Researcher: The target is dTDP-4-dehydrorhamnose 3,5-epimerase from Candidatus Shapirobacteria.

Target sequence: MPYTSITETKIKGVFTIQPMVFGDTRGWYLPELEVSELEAAIGIKLGIAQIASSFNTKAGILRGLHYQNPNTQGKLVQAVSGSVLDVAVDVRKDSPTFGQHVAVKLTSQEHNQLWVPPGMAHGYLALEENTRFSYVVTDSVYDPSSEKGINAFDVSLGINWGMTRELIDLKERDLQLPNLKDISLENLL

Starting minibinder sequence: REEKMREYYPIFRDFADKAEEPFGGDSERYSKIFREGWALLRYAADNLNREEAKEEFEKFYEEVKQ

Structure prediction before any mutation:
């Protein structure tokens, strides 16, 4: 069994994941993804399209909140160095948890992961310098013409980033993303 | 459902926005209520005609102004 836990959150389809870690005084080994076991636990076929990384030179770098419509994506995410606060927001029109979020600390020390299904806006805040973040992207590759987003500081989401706004650094594009109530119905999933 | 949600959405927004307005910057409370109103919008799209939907949106948002 390559996982010690795979646990659904309050948002249907979003799972916290703990791979089994095999360690001794030299270091550790873990299977970062066991495709068949994960598919069985979360109830979908992954359809892996892309593996990607982002690197954050300092604490306080925020990326998100992003999704694609059309060409939706699922994402298995983890911090391979450093740590992040990882956030998924439910933008599925028909979901009973529409507009709710989960926030999970992902660390390289714990090796914990989050599964973010299609229909979620996703982003993260780097909590340490030199944080490397890894994505296993399903269904569709990155497509800038499909990219949509929600303002990470939308008061209606109630995301506690745990860092004062002045310390948070993000792209101008992400600063200008709409609040949830201002996203047109057609751009929700 | 999507066609009905598109039809009822402007009506829903009119009531939701008016319910938020009198309280100024207390958007957190009304944002939570907006999400609860979204559940009513879904229900109306599946089960109600336009007049019934309007009445239910009005009733909901009048009650939450308290």
């Amino acid at each position: 069994m390559p996982y010690t836990s795979i646990t659904e959150t309050k948002i249907k389809g979003v799972f916290t994941i703990q791979p089994m870690v095999f360690g001794d005084t030299r270091g550790w080994y873990l299977p970062e993804l066991e495709v068949s076991e994960l598919e069985a636990a979360i109830g979908i076929k992954l359809g892996i399209a892309q593996i990607a990384s982002s690197f954050n030179t300092k604490a306080g770098i925020l990326r998100g909140l992003h999704y694609q419509n059309p060409n939706t994506q699922g994402k298995l995410v983890q911090a391979v160095s450093g740590s992040v606060l990882d956030v998924a927001v439910d933008v599925r029109k028909d979901s009973p948890t529409f507009g709710q979020h989960v926030a999970v600390k992902l660390t390289s020390q714990e090796h914990n992961q989050l599964w973010v299904p299609p229909g979620m806006a996703h982003g993260y805040l780097a909590l340490e310098e030199n944080t490397r973040f890894s994505y296993v992207v399903t269904d569709s590759v990155y497509d800038p013409s499909s990219e949509k987003g929600i303002n990470a500081f939308d008061v209606s989401l109630g995301i506690n980033w745990g860092m004062t706004r002045e310390l948070i650094d993000l792209k101008e594009r992400d600063l200008q993303l709409p609040n949830l109530k201002d996203i047109s119905l057609e751009n929700l999933l | 459902r999507e066609e009905k949600m598109r039809e009822y959405y402007p009506i829903f927004r009119d009531f939701a926005d008016k319910a938020e307005e009198p309280f100024g910057g207390d958007s957190e409370r009304y944002s939570k209520i907006f999400r609860e109103g979204w559940a009513l919008l879904r229900y109306a799209a599946d089960n109600l005609n336009r007049e019934e939907a309007k009445e239910e949106f009005e009733k909901f948002y009048e009650e939450v102004k308290q």

Modeller: Every structure and binding outcome here comes from computation, with no experimental measurement behind it.

Researcher: What does F to W at position 34, in the binder's second helix, do?

Modeller: It underperforms the starting design in silico. Tryptophan brings a larger aromatic ring system, but neither version has a reliable placement on the target, so contacts cannot explain the difference. The starting design stays as the parent, the design each new mutant is built on and compared with.

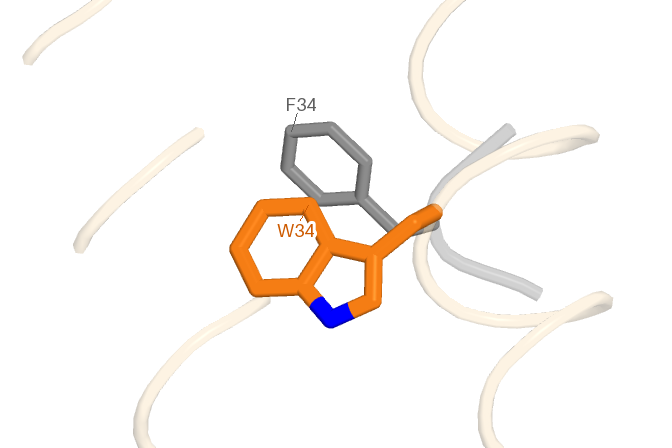
F to W at position 34, with the old binder overlaid on the new pose and no target residue near enough to draw; close-ups show the old side chain in gray, the new one in orange and target residues in blue. Only one of the repeated predictions is pictured each time, with dashes for its possible hydrogen bonds; the description keeps to bonds found in a majority of the models.

Researcher: And M to E at position 5, in the first helix?

Modeller: That is predicted to be deleterious, so M5 stays. A flexible hydrophobic side chain becomes an acidic one, but with the binding arrangement uncertain for both, I cannot name an interaction that suffers.

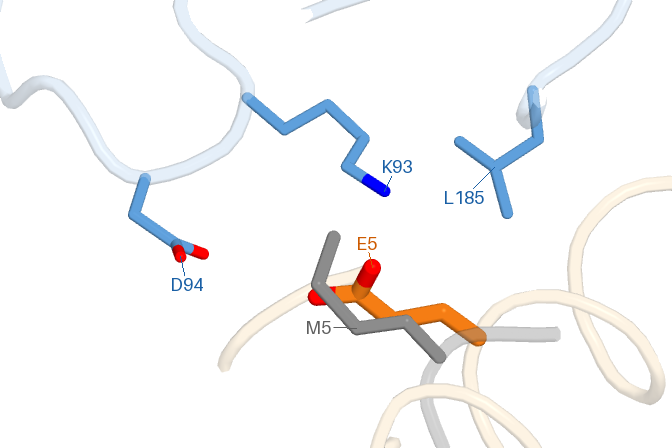
M to E at position 5, shown with target K93, D94 and L185.

Researcher: What about E to D at position 20, further along that helix?

Modeller: It is expected to hurt, and the parent keeps E20. Aspartate has the same charge with a shorter reach and generally favors helices less. That might matter, though neither design docks convincingly enough to tell.

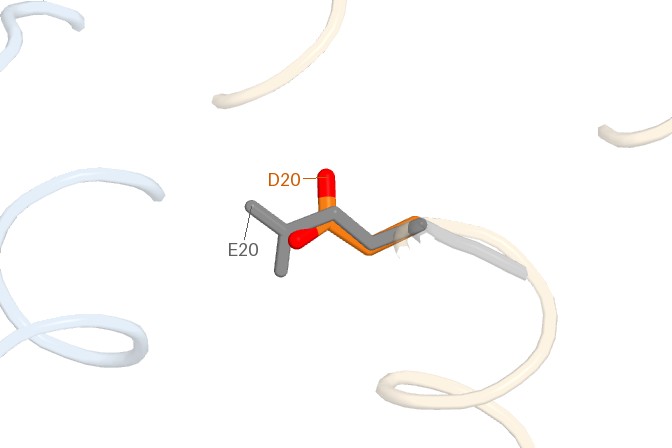
E to D at position 20, with the old binder overlaid on the new pose and no target residue within drawing range.

Researcher: How does R to A at position 42, in the second helix, fare?

Modeller: The mutant is predicted to bind more weakly and is set aside. It trades a long, positively charged side chain for a methyl group, and its position on the target remains unresolved.

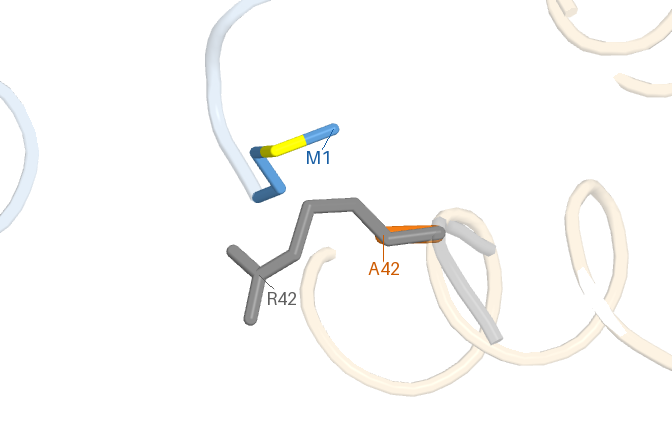
R to A at position 42, with the old binder overlaid on the new pose and target M1 drawn.

Researcher: Take E to A at position 2, near the start of the first helix.

Modeller: This underperforms the parent in silico, so E2 is retained. Alanine suits a helix but removes a negative charge. There is still no trustworthy interface from which to read a cause.

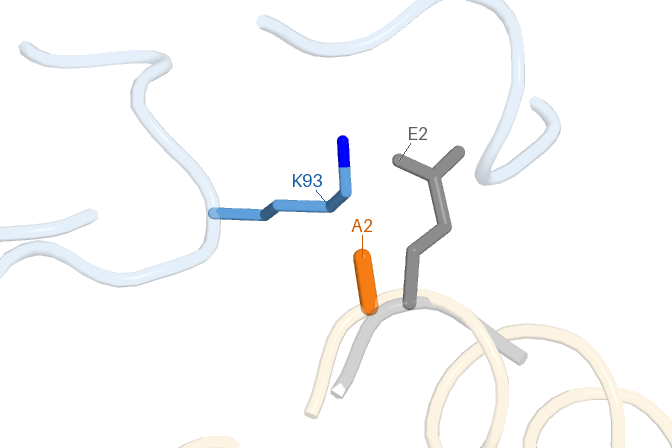
E to A at position 2, shown with target K93.

Researcher: What happens with R to G at position 35, in the second helix?

Modeller: It is predicted to be deleterious and is dropped. Glycine removes the side chain and tends to loosen a helix, a possible explanation that these uncertain structures cannot confirm.

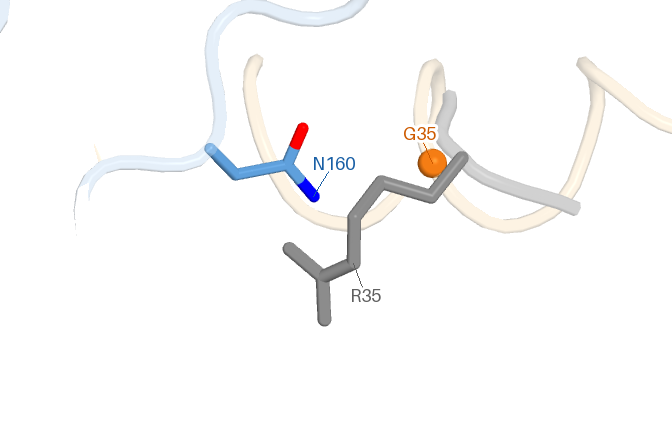
R to G at position 35, with the old binder overlaid on the new pose and target N160 drawn.

Researcher: And R to Y at position 35?

Modeller: That mutant outperforms the parent in silico and takes its place. With arginine the binder had no well-defined placement, and now it has one. Binder Y35 rests against target F98, G99, S156 and L180, and forms a hydrogen bond to S156. I infer that this partly hydrophobic patch suits an uncharged side chain capable of hydrogen bonding better than it suits arginine or glycine.

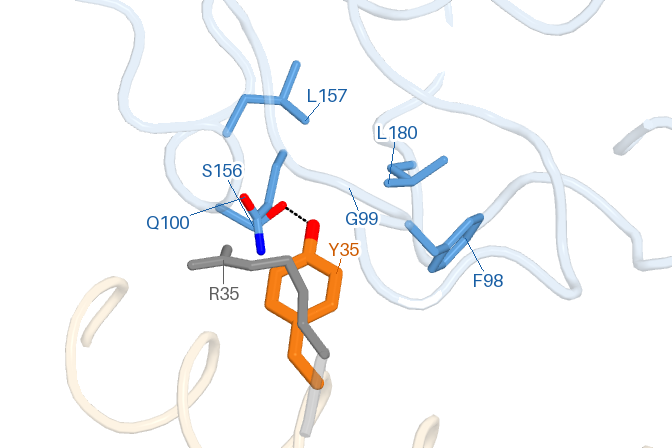
R to Y at position 35, shown with target F98, G99, Q100, S156, L157 and L180.

Researcher: With Y35 in place, what does R to H at position 1 do?

Modeller: It is predicted to be beneficial, and H1 is carried forward. The arginine at this loop end of the binder had no persistent partner, whereas histidine makes a hydrogen bond to target D94. Its shorter, less flexible side chain may present a donor to that carboxylate more consistently.

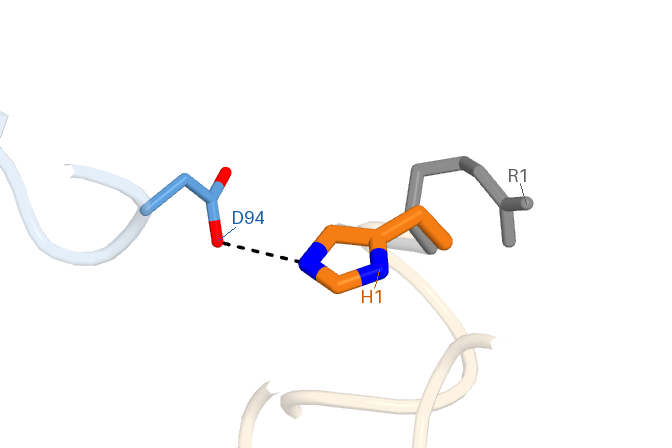
R to H at position 1, shown with target D94.

Researcher: What about Y to Q at position 35?

Modeller: The mutant is predicted to bind much more tightly and becomes the parent. Binder Q35 touches target Q100, giving up tyrosine's contacts with F98, G99, S156 and L180, including the hydrogen bond. Elsewhere, binder Y9 gains hydrogen bonds to the backbone of target K181 and I183 and a contact with S184, while binder R42 loses touch with target S95.

The local contacts alone hardly explain so large a gain. Glutamine is also uncharged and polar, but slimmer than tyrosine, so it may let the binder settle with its first helix better engaged.

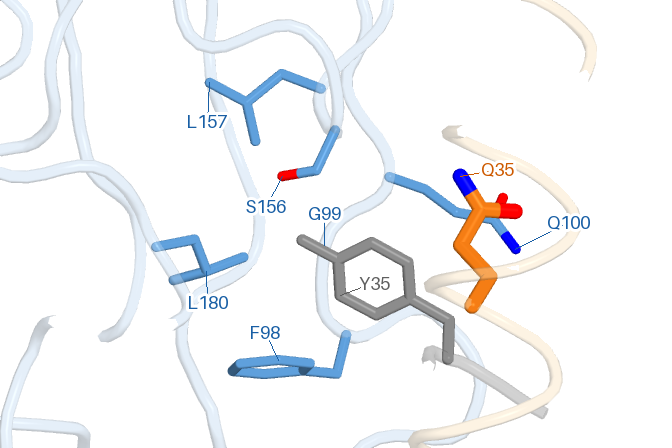
Y to Q at position 35, shown with target F98, G99, Q100, S156, L157 and L180.

Researcher: How does Y to H at position 30, in the second helix, compare?

Modeller: It is expected to hurt badly, so Y30 stays. In the parent, the tyrosine lies against target V155 and S156. With histidine, the whole binder loses its reliable placement. A smaller, more polar ring probably covers the hydrophobic valine less well, which suggests that this contact is an anchor.

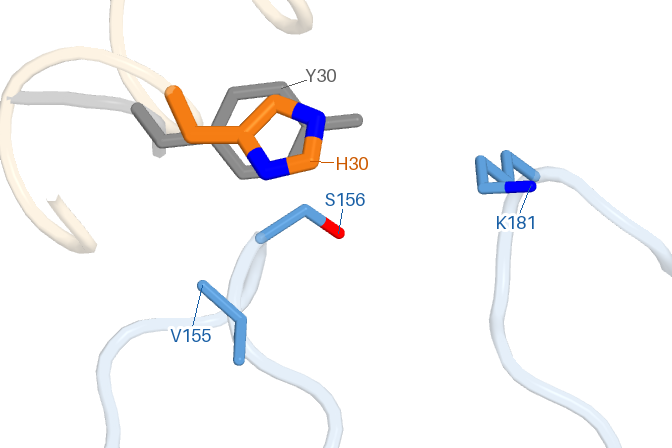
Y to H at position 30, shown with target V155, S156 and K181.

Researcher: And E to M at position 20, in the first helix?

Modeller: That is predicted to be strongly deleterious and is not kept. Binder E20 forms a salt bridge with target K181. Methionine has a similar length but no charge, and the mutant no longer docks in a dependable way. Aspartate also underperformed here, albeit before there was a clear interface, so the position may need both glutamate's charge and its reach.

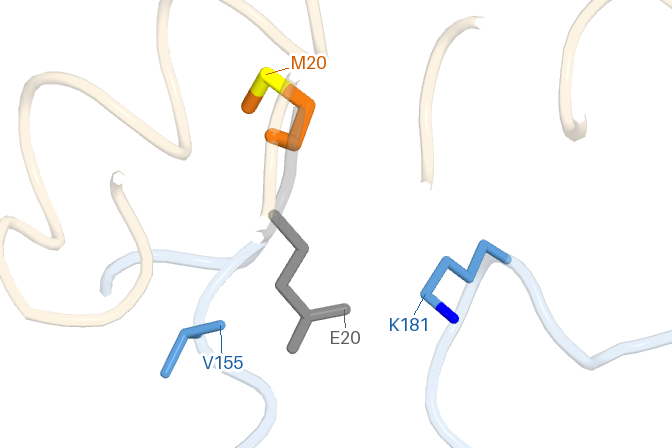
E to M at position 20, with the mutant overlaid on the parent's pose and target V155 and K181 drawn.

Researcher: What is the effect of Y to K at position 9, also in the first helix?

Modeller: It is expected to help, and this mutant is the new parent. Like the tyrosine, binder K9 hydrogen bonds to the backbone of target K181 and I183 and touches L185, though it loses the contact with S184. A charged amino group on a flexible chain plausibly suits backbone carbonyl oxygens better than a hydroxyl on a rigid ring.

Other changes may contribute. Binder E2 comes against target K93 and no longer sits close to the like-charged D94. Binder M5 gains contact with target L185 and binder E20 with target V155, while binder S27 loses a hydrogen bond to the V155 backbone.

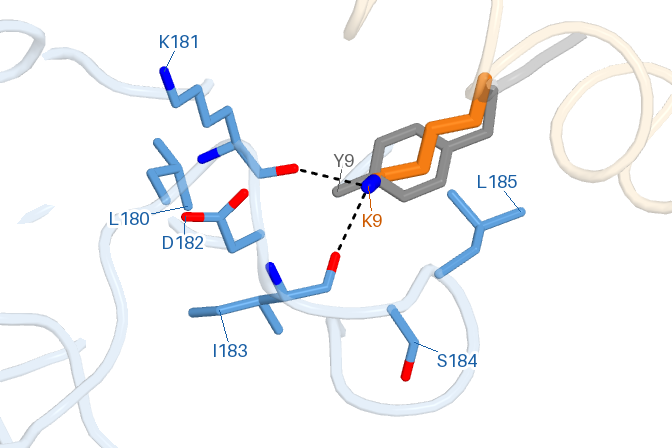
Y to K at position 9, shown with target L180, K181, D182, I183, S184 and L185.

Researcher: What about D to Q at position 17, in the same helix?

Modeller: It is predicted to be neutral, so the parent keeps D17. The aspartate's salt bridge with target K181 gives way to a simple contact from glutamine. Binder A16 also meets K181, and binder R13 now lies close to that lysine's like charge. The added packing may offset the poorer electrostatics, and this salt bridge appears more dispensable than the one from binder E20.

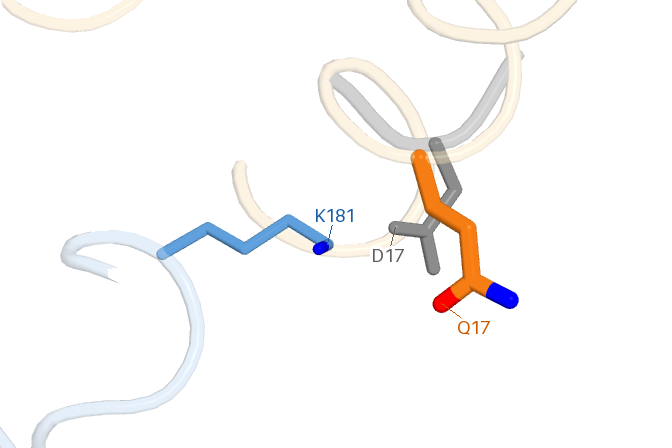
D to Q at position 17, shown with target K181.

Researcher: How does S to A at position 27, in the second helix, turn out?

Modeller: It performs about the same in silico and is not adopted. Both serine and alanine only graze target V155 and G158, so the hydroxyl seems to contribute little in this parent.

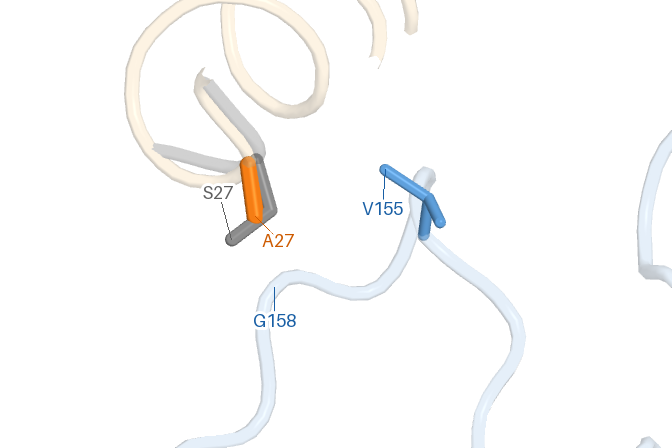
S to A at position 27, shown with target V155 and G158.

Researcher: And F to Y at position 34?

Modeller: The mutant is predicted to bind more weakly, and F34 remains. Either ring sits against target S156, L180 and K181, and tyrosine even adds a hydrogen bond to the K181 backbone. Binder R13 ends up near the positive charge of K181, but that also happened with Q17 at no net cost. The contacts therefore leave the loss partly unexplained. The hydroxyl may crowd the site or cost more to strip of water than its bond repays. Tryptophan's earlier showing, though less informative, also fits a preference for a plain phenyl ring.

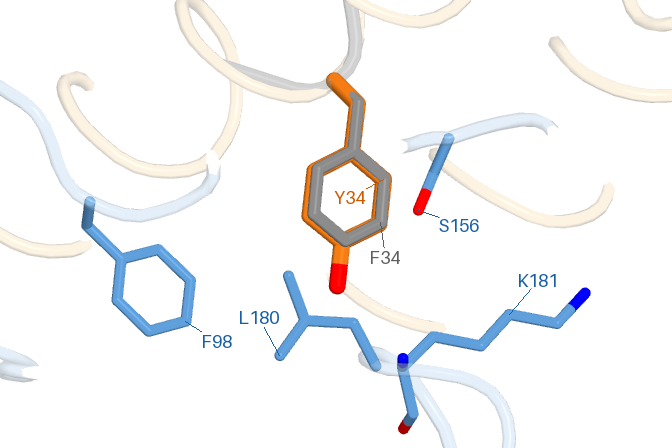
F to Y at position 34, shown with target F98, S156, L180 and K181.

Researcher: What does S to K at position 27 do?

Modeller: It is expected neither to help nor to hurt, so S27 stays. Lysine makes fuller contact with target V155 and G158 than serine does, and hydrogen bonds to the backbone of target I159. At what looks like the rim of the interface, those gains may only repay the cost of immobilizing a long side chain.

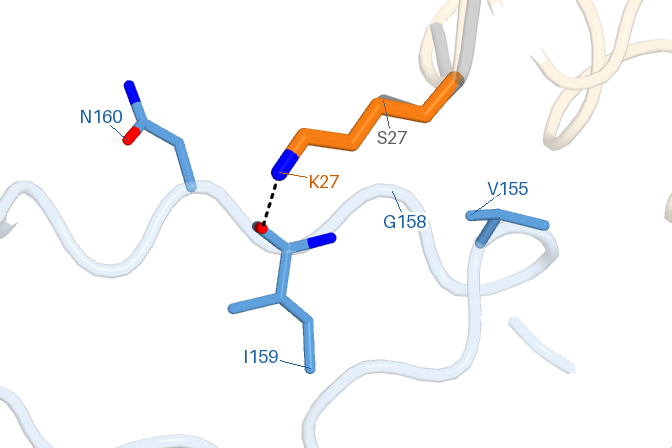
S to K at position 27, shown with target V155, G158, I159 and N160.

Researcher: How about E to L at position 2, in the first helix?

Modeller: That is predicted to be neutral, and E2 is retained. Leucine keeps the contact with target K93 but loses the salt bridge, while binder S31 gains a contact with target L157. Since alanine underperformed in the poorly placed starting design, a side chain long enough to lie along the lysine may matter more than its charge.

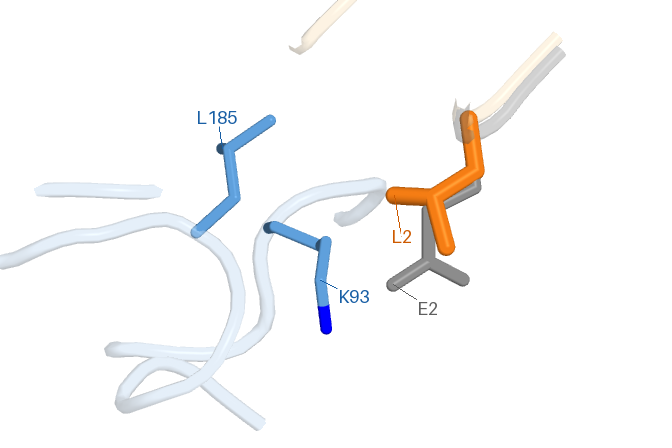
E to L at position 2, shown with target K93 and L185.

Researcher: And N to T at position 49, in a binder loop?

Modeller: The mutant matches the parent in silico and is not carried forward. Neither residue makes lasting contact with the target, which fits the lack of effect.

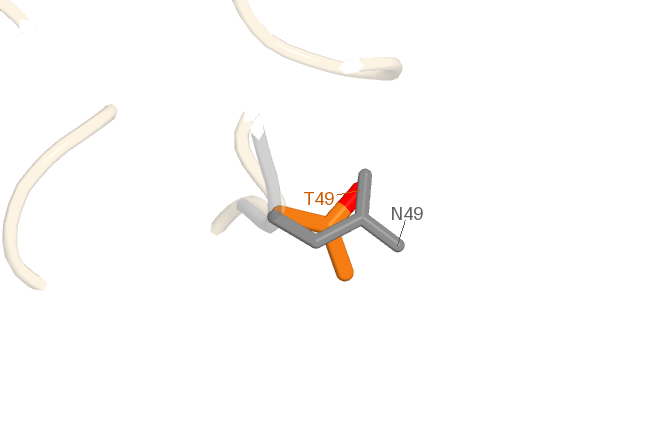
N to T at position 49, with no target residue close enough to draw.

Researcher: Which design comes out best overall?

Modeller: The one combining R to H at position 1, Y to K at position 9 and R to Q at position 35, reached by way of tyrosine. It far outperforms the starting design in silico, and its interface is predicted with confidence.

Final sequence: HEEKMREYKPIFRDFADKAEEPFGGDSERYSKIFQEGWALLRYAADNLNREEAKEEFEKFYEEVKQ

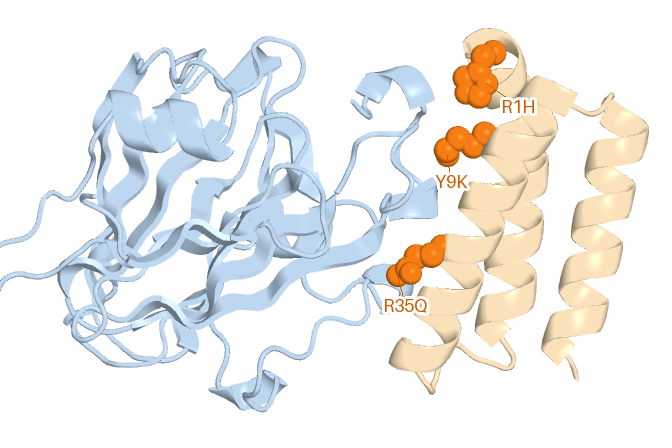
The whole final complex, with the target in pale blue, the binder in pale orange and the side chains that differ from the start as orange spheres.

Researcher: So what does this target want from a binder?

Modeller: The predictions favor a polar first helix beside a largely aromatic second one. On the first, they favor glutamate at position 20 paired with target K181, and lysine at position 9 donating hydrogen bonds to the backbone of target K181 and I183. Histidine at position 1 reaches target D94, and binder M5 meets target L185. Binder R13 forms a salt bridge with target D182, although its importance is untested.

On the second helix, they favor tyrosine at position 30 over target V155 and S156, phenylalanine at position 34 against target S156, L180 and K181, and a slim, uncharged glutamine at position 35 beside target Q100. Binder W38, also never varied, lies among target K93, F98, L185 and L188 and hydrogen bonds to the K93 backbone.

Positions 17, 27 and 49 tolerate the substitutions tried, and position 2 accepts leucine. The predictions most strongly disfavor methionine at position 20 and histidine at position 30, and they also argue against enlarging F34. Extra contacts alone are a poor guide, since new hydrogen bonds at positions 27 and 34 bring no predicted gain in binding.